Q: An arginine stands out from one helix of the target, a YCII-related domain-containing protein from Cyanobacteriota, at a site that also includes a glycine-rich loop. How does a 79-residue minibinder meet this surface?

The target sequence is: MPWFIKRETLRCSGAKMRQTIAEHHDWVHRLRAEGVSISSGYLVDGQGTPGGGGLLLLQASDYRSAEALILQDPMVRSGQVDWQLHQWVAAVGQLNAT

The starting binder is: MLEALVEEFFENNGRVPQALHEALIAAVAELDPEDPTARLVAVLIEDAENGIGSYDDDPEFLRNFREALKTGDVDFFNR

In silico complex, binder last:
Amino acid sequence: MPWFIKRETLRCSGAKMRQTIAEHHDWVHRLRAEGVSISSGYLVDGQGTPGGGGLLLLQASDYRSAEALILQDPMVRSGQVDWQLHQWVAAVGQLNAT
Amino acid sequence: MLEALVEEFFENNGRVPQALHEALIAAVAELDPEDPTARLVAVLIEDAENGIGSYDDDPEFLRNFREALKTGDVDFFNR
């Protein structure tokens, strides 16, 4: 099953997003309980400092199926993130996220 | 010790590198859980764990949070 990457960056201060982030984690947990291969994380710099934005890894049948899931994401629905969705196509190796 | 780490947080414009994050956790763990500063700093620790990494695009937040720390306003994040 293809892997997709949703990268996002906040349009507003992270201080205003605590509730939406909690809802996002709940949404990811629900999808995982339903058997969706989806993992949510955030990017840190070389000092381990957050602020590099969010990264969601997911499997779906195709791009449209992945996009349909992403449009349910509370972060996306908030209107407070810029986001991009790409398929990750392995050239070497594989993803084993669980 | 927590006071020096909080000043480092402000000197970093609210950025929390891994070393500061680990130090904040250790320092808060040594305090009374009801300590107002410990309760406020626990939210910063949670923010970093959720990927909230910089408040430098929100200088009003940093000013208000510094005031909340001075006054022991434990409800700061609930307003």

A: Every structure and every effect on binding described here is computed, not measured. Binder D47 forms a salt bridge with that arginine, target R18. Along the same target helix, binder N50 and I52 rest against I21, and binder Y55 and F61 against A15. Binder residues 15 to 18 meet the target loop around Q47 and T49.

Q: With that as the working design, what does the first trial, V16H with E49S, do?

A: Predicted binding is reduced, so neither mutation is kept. Binder H16, like the valine, only grazes the target loop, and S49 preserves the backbone hydrogen bond to target Y42. Binder N50 even gains contact with target H25, so the contacts do not explain the decline.

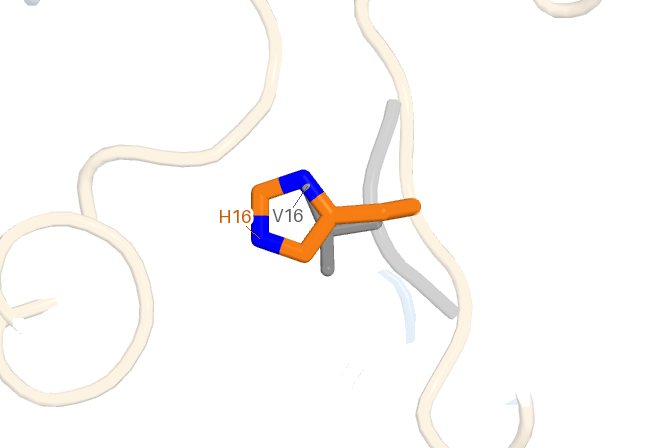
Binder V16H, with no target residue near enough to draw; close-ups show the old side chain in gray, the new one in orange and target residues in blue. These views use one predicted model apiece and draw its polar contacts as dashes; the discussion ignores those that don't recur across predictions.

Q: What about D57L and D58F, in a binder loop?

A: The predicted effect is strongly negative, and the variant has no reliable placement on the target. In the working design, D58 hydrogen-bonds to target S13, while D57 lies at the fringe of the interface. Hydrophobic side chains probably suit this polar edge poorly, though either mutation could be responsible.

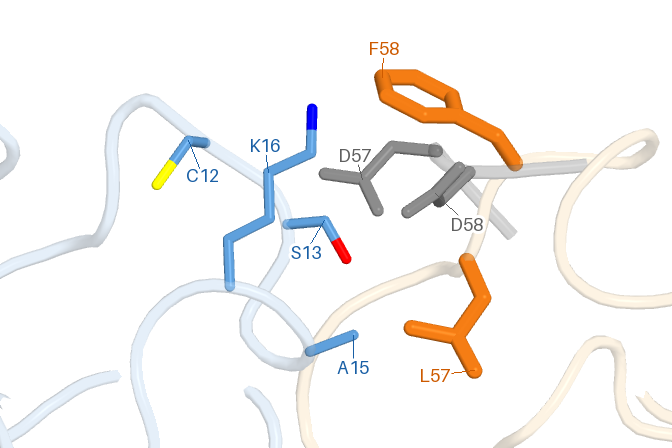
Binder D57L and D58F, laid onto the earlier pose beside target C12, S13, A15 and K16.

Q: How do N50Q and F61W fare?

A: Predicted affinity is lower. Binder position 50 trades its packing against target I21 for a hydrogen bond to H25. W61 still lies against target A15, but binder D58 loses its hydrogen bond to target S13, perhaps because the larger ring shifts the neighboring loop.

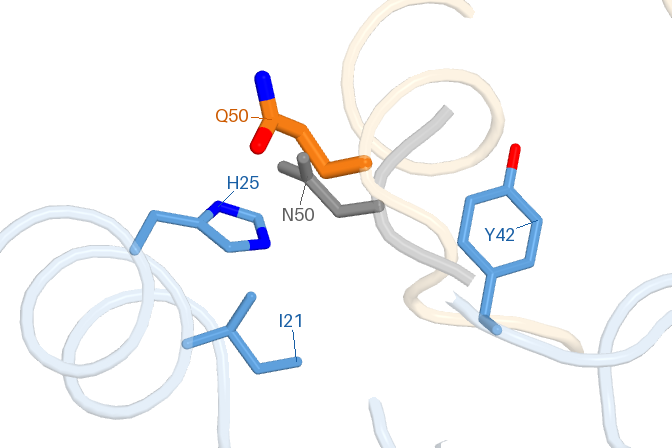
Binder N50Q with target I21, H25 and Y42.

Q: What happens with G53V and F61Y?

A: Predicted binding is greatly reduced, leaving no trustworthy model of the complex. Binder G53 sits in a loop that skims target T49, P50 and G51, where valine may lack room or strain the backbone. Tyrosine also adds a hydroxyl to the ring resting on target A15, so the cause is uncertain.

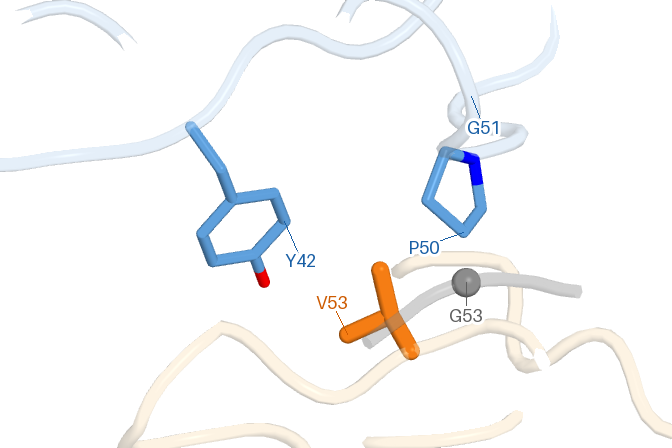
Binder G53V with target Y42, P50 and G51.

Q: And Q18R together with N50I?

A: Predicted binding is improved, and this becomes the working design. The binder's new R18 keeps the backbone hydrogen bond with target Q47 and adds contact with G48. Binder I50 spans target I21 and H25, while I52 now reaches the target's R18. A branched nonpolar side chain plausibly covers this helix face better than asparagine does, but the two mutations cannot be credited separately.

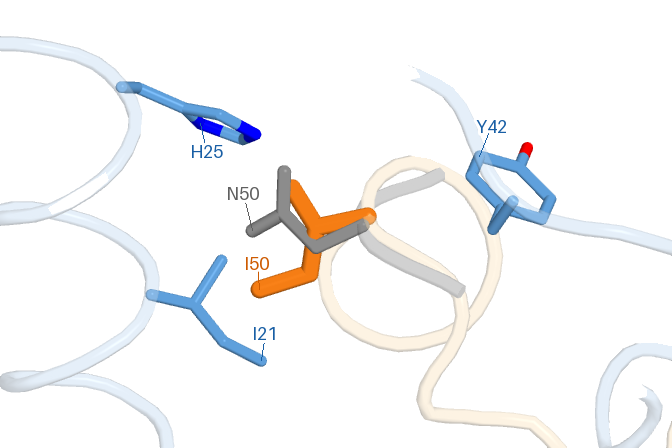
Binder N50I with target I21, H25 and Y42.

Q: What comes of R18L, I50N and S54A?

A: Predicted affinity is much lower. Binder S54 hydrogen-bonds to the backbone of target P50 through a hydroxyl that alanine lacks. Binder L18 meets target V44, and its backbone bond moves from target Q47 to G48, while N50 keeps the isoleucine's partners. The salt bridge from binder R15 to target D45 also disappears, suggesting a shifted fit along the loop.

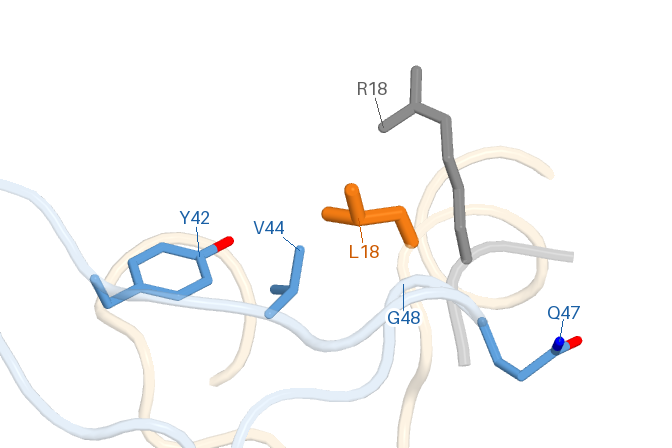
Binder R18L with target Y42, V44, Q47 and G48.

Q: How about A48N and Y55E?

A: The pair has a large negative predicted effect. Binder N48 touches target P50 but gives up the backbone hydrogen bond to Y42. E55 loses the tyrosine's contact with target A15, a nonpolar spot that probably suits a carboxylate poorly. Binder R15 and P17 also let go of target D45 and Q47.

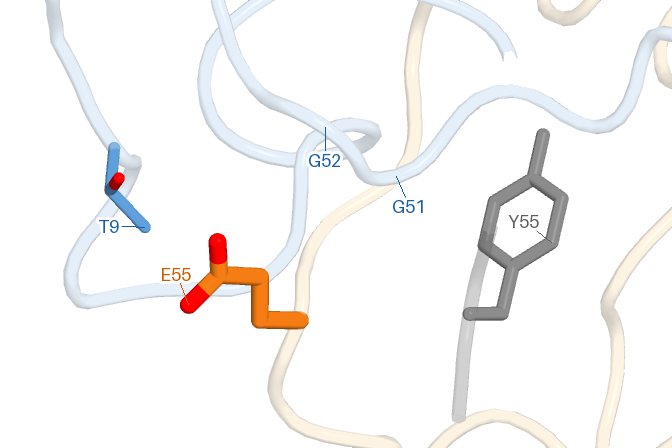
Binder Y55E near target T9, G51 and G52, with the old binder laid onto the new pose.

Q: What do the loop mutations R15Y, P17Y and I52M do?

A: They sharply reduce predicted binding, and the binder's position becomes uncertain. Tyrosine cannot replace binder R15's salt bridge to target D45. The other mutations remove a rigid proline beside target Q47 and a branched side chain against target G14, R18 and I21, so any of the three could matter.

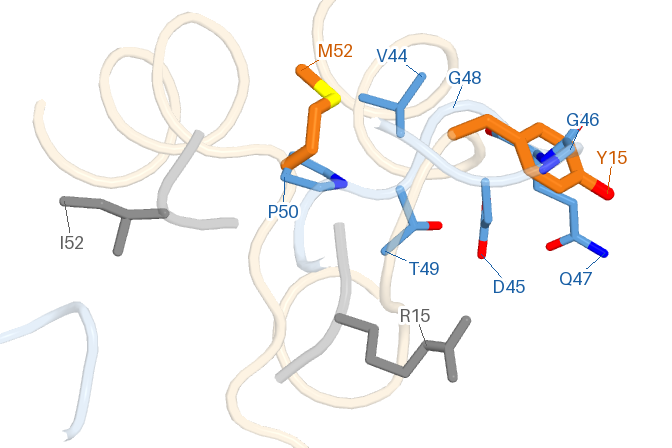
Binder I52M and R15Y, laid onto the earlier pose, with the target stretch from V44 to P50.

Q: And R18A, L24M and D47L?

A: Predicted affinity is higher, and all three enter the working design. Binder L47, in the third helix, gives up the salt bridge but lies against target A15 and R18. Binder E46 takes over the charge pairing, and V43 and I50 also close against that arginine, although I52 loses it and Y55 leaves target A15. The likely lesson is that arginine offers a nonpolar stem as well as a charged tip. Binder A18 retains the backbone bond to target Q47, and M24 makes no lasting target contact.

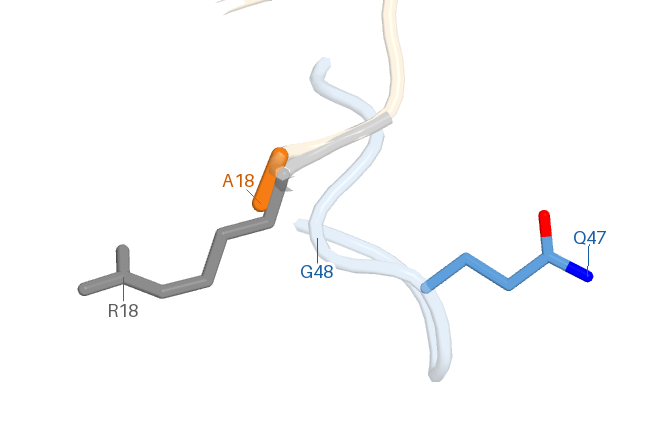
Binder R18A with target Q47 and G48.

Q: What is the effect of F65L, T71R and N78D?

A: Predicted binding is reduced by a wide margin. Binder D78 gains a salt bridge to target R18, but I50 loses contact with that arginine, and E49 loses its backbone bond to target Y42. Positions 65 and 71, in the binder's fourth helix, stay off the interface. They might alter the fold, but the contacts leave the size of the drop unexplained.

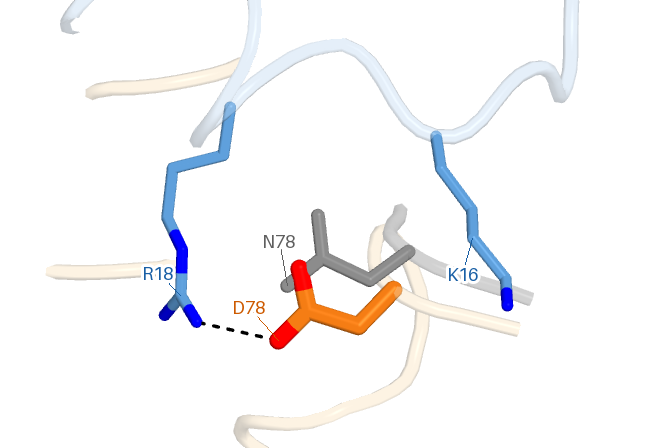
Binder N78D near target K16 and R18, with the old binder laid onto the new pose.

Q: How does the trial of E46D and L47R turn out?

A: Its predicted effect is strongly negative, with no dependable binding arrangement. Both binder positions face target R18 in the working design. Aspartate may be too short to keep the salt bridge, and an arginine replacing leucine would put like charges side by side.

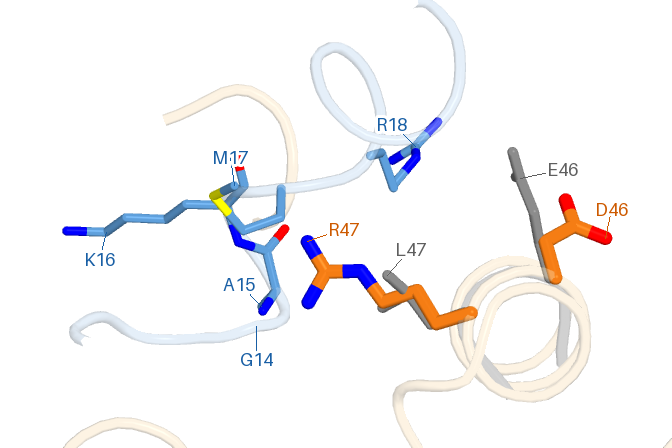
Binder L47R and E46D, laid onto the earlier pose beside target G14 through R18.

Q: What about A48Y and I50Q?

A: The predicted effect is positive, so both join the working design. Binder Y48 rests on target P50 and hydrogen-bonds to the backbone of G48, although binder positions 48 and 49 lose their bonds to target Y42. Binder Q50 leaves target H25, stays against R18 and I21, and adds a hydrogen bond to the R18 backbone. Binder S54 also gains a backbone bond with target P50. Glutamine at 50 accompanied a decline alongside F61W, so its value may depend on its surroundings.

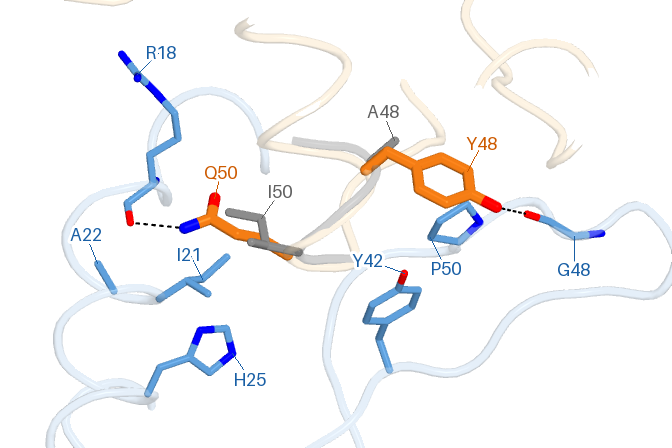
Binder I50Q and A48Y with target residues including R18, I21, G48 and P50.

Q: What follows from P17K, Y48F and E49R?

A: Predicted affinity is far lower, and no credible complex emerges. Phenylalanine lacks the hydroxyl that binder Y48 offers to target G48. Lysine may also loosen the binder loop beside target Q47, and E49R reverses a charge near target Y42, so the hydroxyl's own share is unknown.

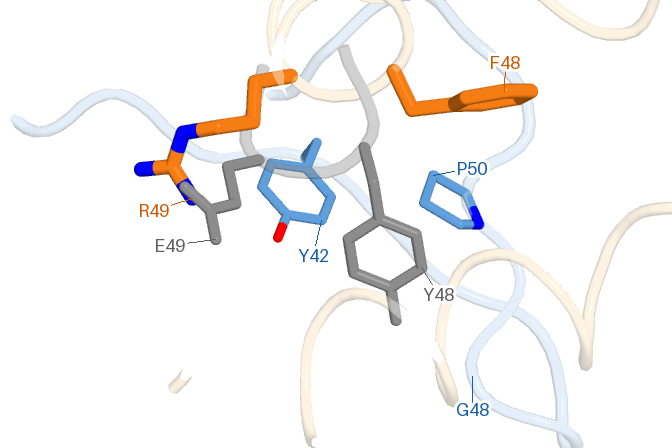
Binder Y48F and E49R, laid onto the earlier pose beside target Y42, G48 and P50.

Q: And Y48E with Q50N?

A: Predicted binding is heavily reduced, and the binder cannot be placed with confidence. Glutamate has no ring to cover target P50, and the shorter asparagine may fail to reach the backbone of target R18.

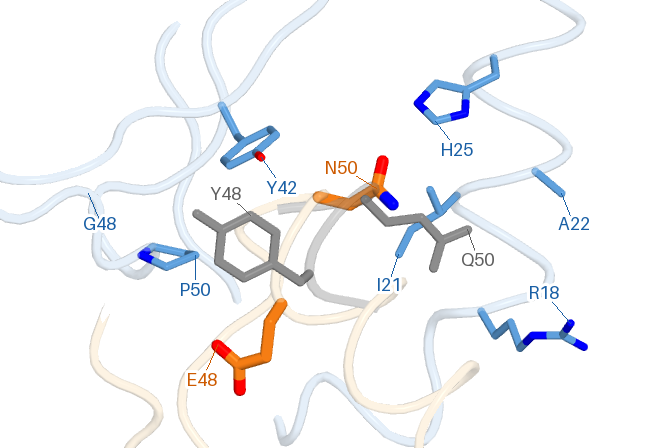
Binder Q50N and Y48E with target residues including R18, I21, G48 and P50.

Q: How do A18L, G53A and F77H fare?

A: Together they give much lower predicted affinity. Binder L18 and A53 touch target G48 and P50, but both positions lose their backbone hydrogen bonds to that loop. The added bulk may hold the chains apart, though position 18 tolerates arginine in an earlier working design. Binder H77 remains peripheral, while V43 and L47 lose contact with target R18 and A15, respectively.

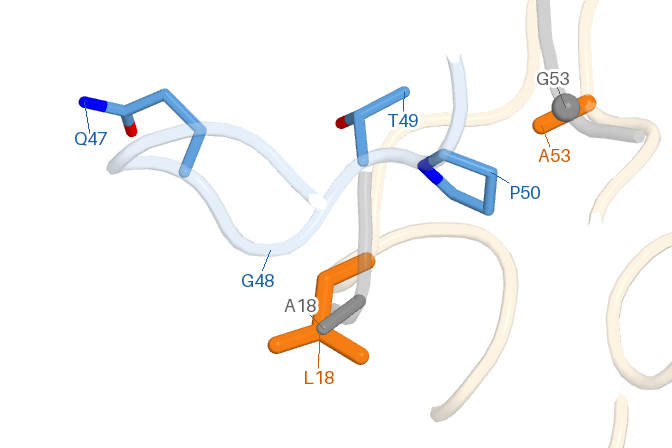
Binder A18L and G53A with target Q47, G48, T49 and P50.

Q: What do V43F, L47Q and I52F do?

A: The predicted effect is large and negative. Both rings reach more of the target, F43 adding A15 and F52 adding L10 and G52. However, binder Q47 only brushes the patch that leucine covers, and Q50 loses its hold on target R18. The extra contacts apparently cannot make up for a disturbed fit around the arginine.

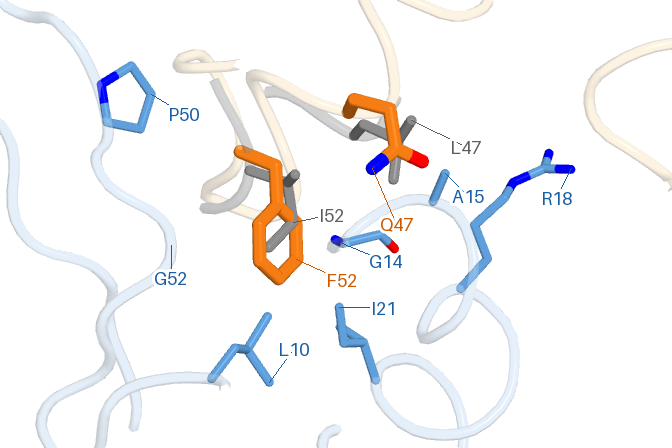
Binder I52F and L47Q with target residues including L10, A15, R18 and I21.

Q: Which design comes out best overall?

A: It is the working design from the A48Y and I50Q trial, with much higher predicted affinity than the start and a confidently modelled interface. Its net mutations are Q18A, L24M, D47L, A48Y and N50Q.

Its sequence is: MLEALVEEFFENNGRVPAALHEAMIAAVAELDPEDPTARLVAVLIELYEQGIGSYDDDPEFLRNFREALKTGDVDFFNR

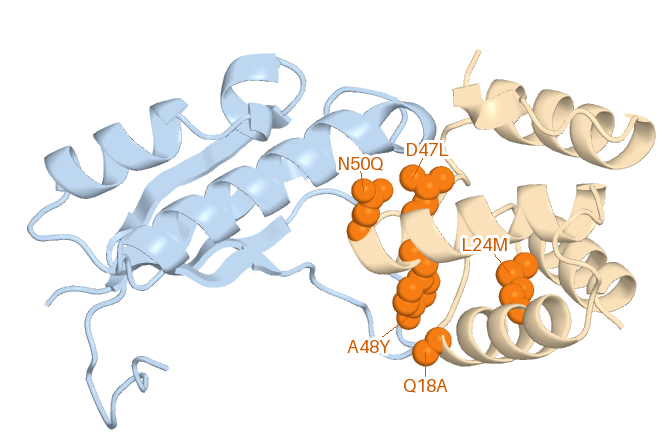
The final complex, with the target in pale blue, the binder in pale orange and side chains that differ from the start as orange spheres.

Q: So what does this target want from a binder?

A: The predictions favor surrounding target R18 with nonpolar side chains at binder positions 43 and 47, a glutamate at 46 for its charge, and a glutamine at 50 for its backbone. Binder I52, Y55 and F61 cover the neighboring nonpolar surface, and D58 supplies a polar partner for target S13.

Along the target's glycine-rich loop, they favor backbone hydrogen bonds from small residues, namely binder A18, G51, G53 and S54. A tyrosine at 48 adds both a ring and a hydroxyl, and binder R15 pairs with target D45.

They disfavor arginine or glutamine at binder position 47, replacing Y48 or G53, leucine at 18, and hydrophobic residues at 57 and 58. Because every trial combines mutations, each preference for a single position remains an inference.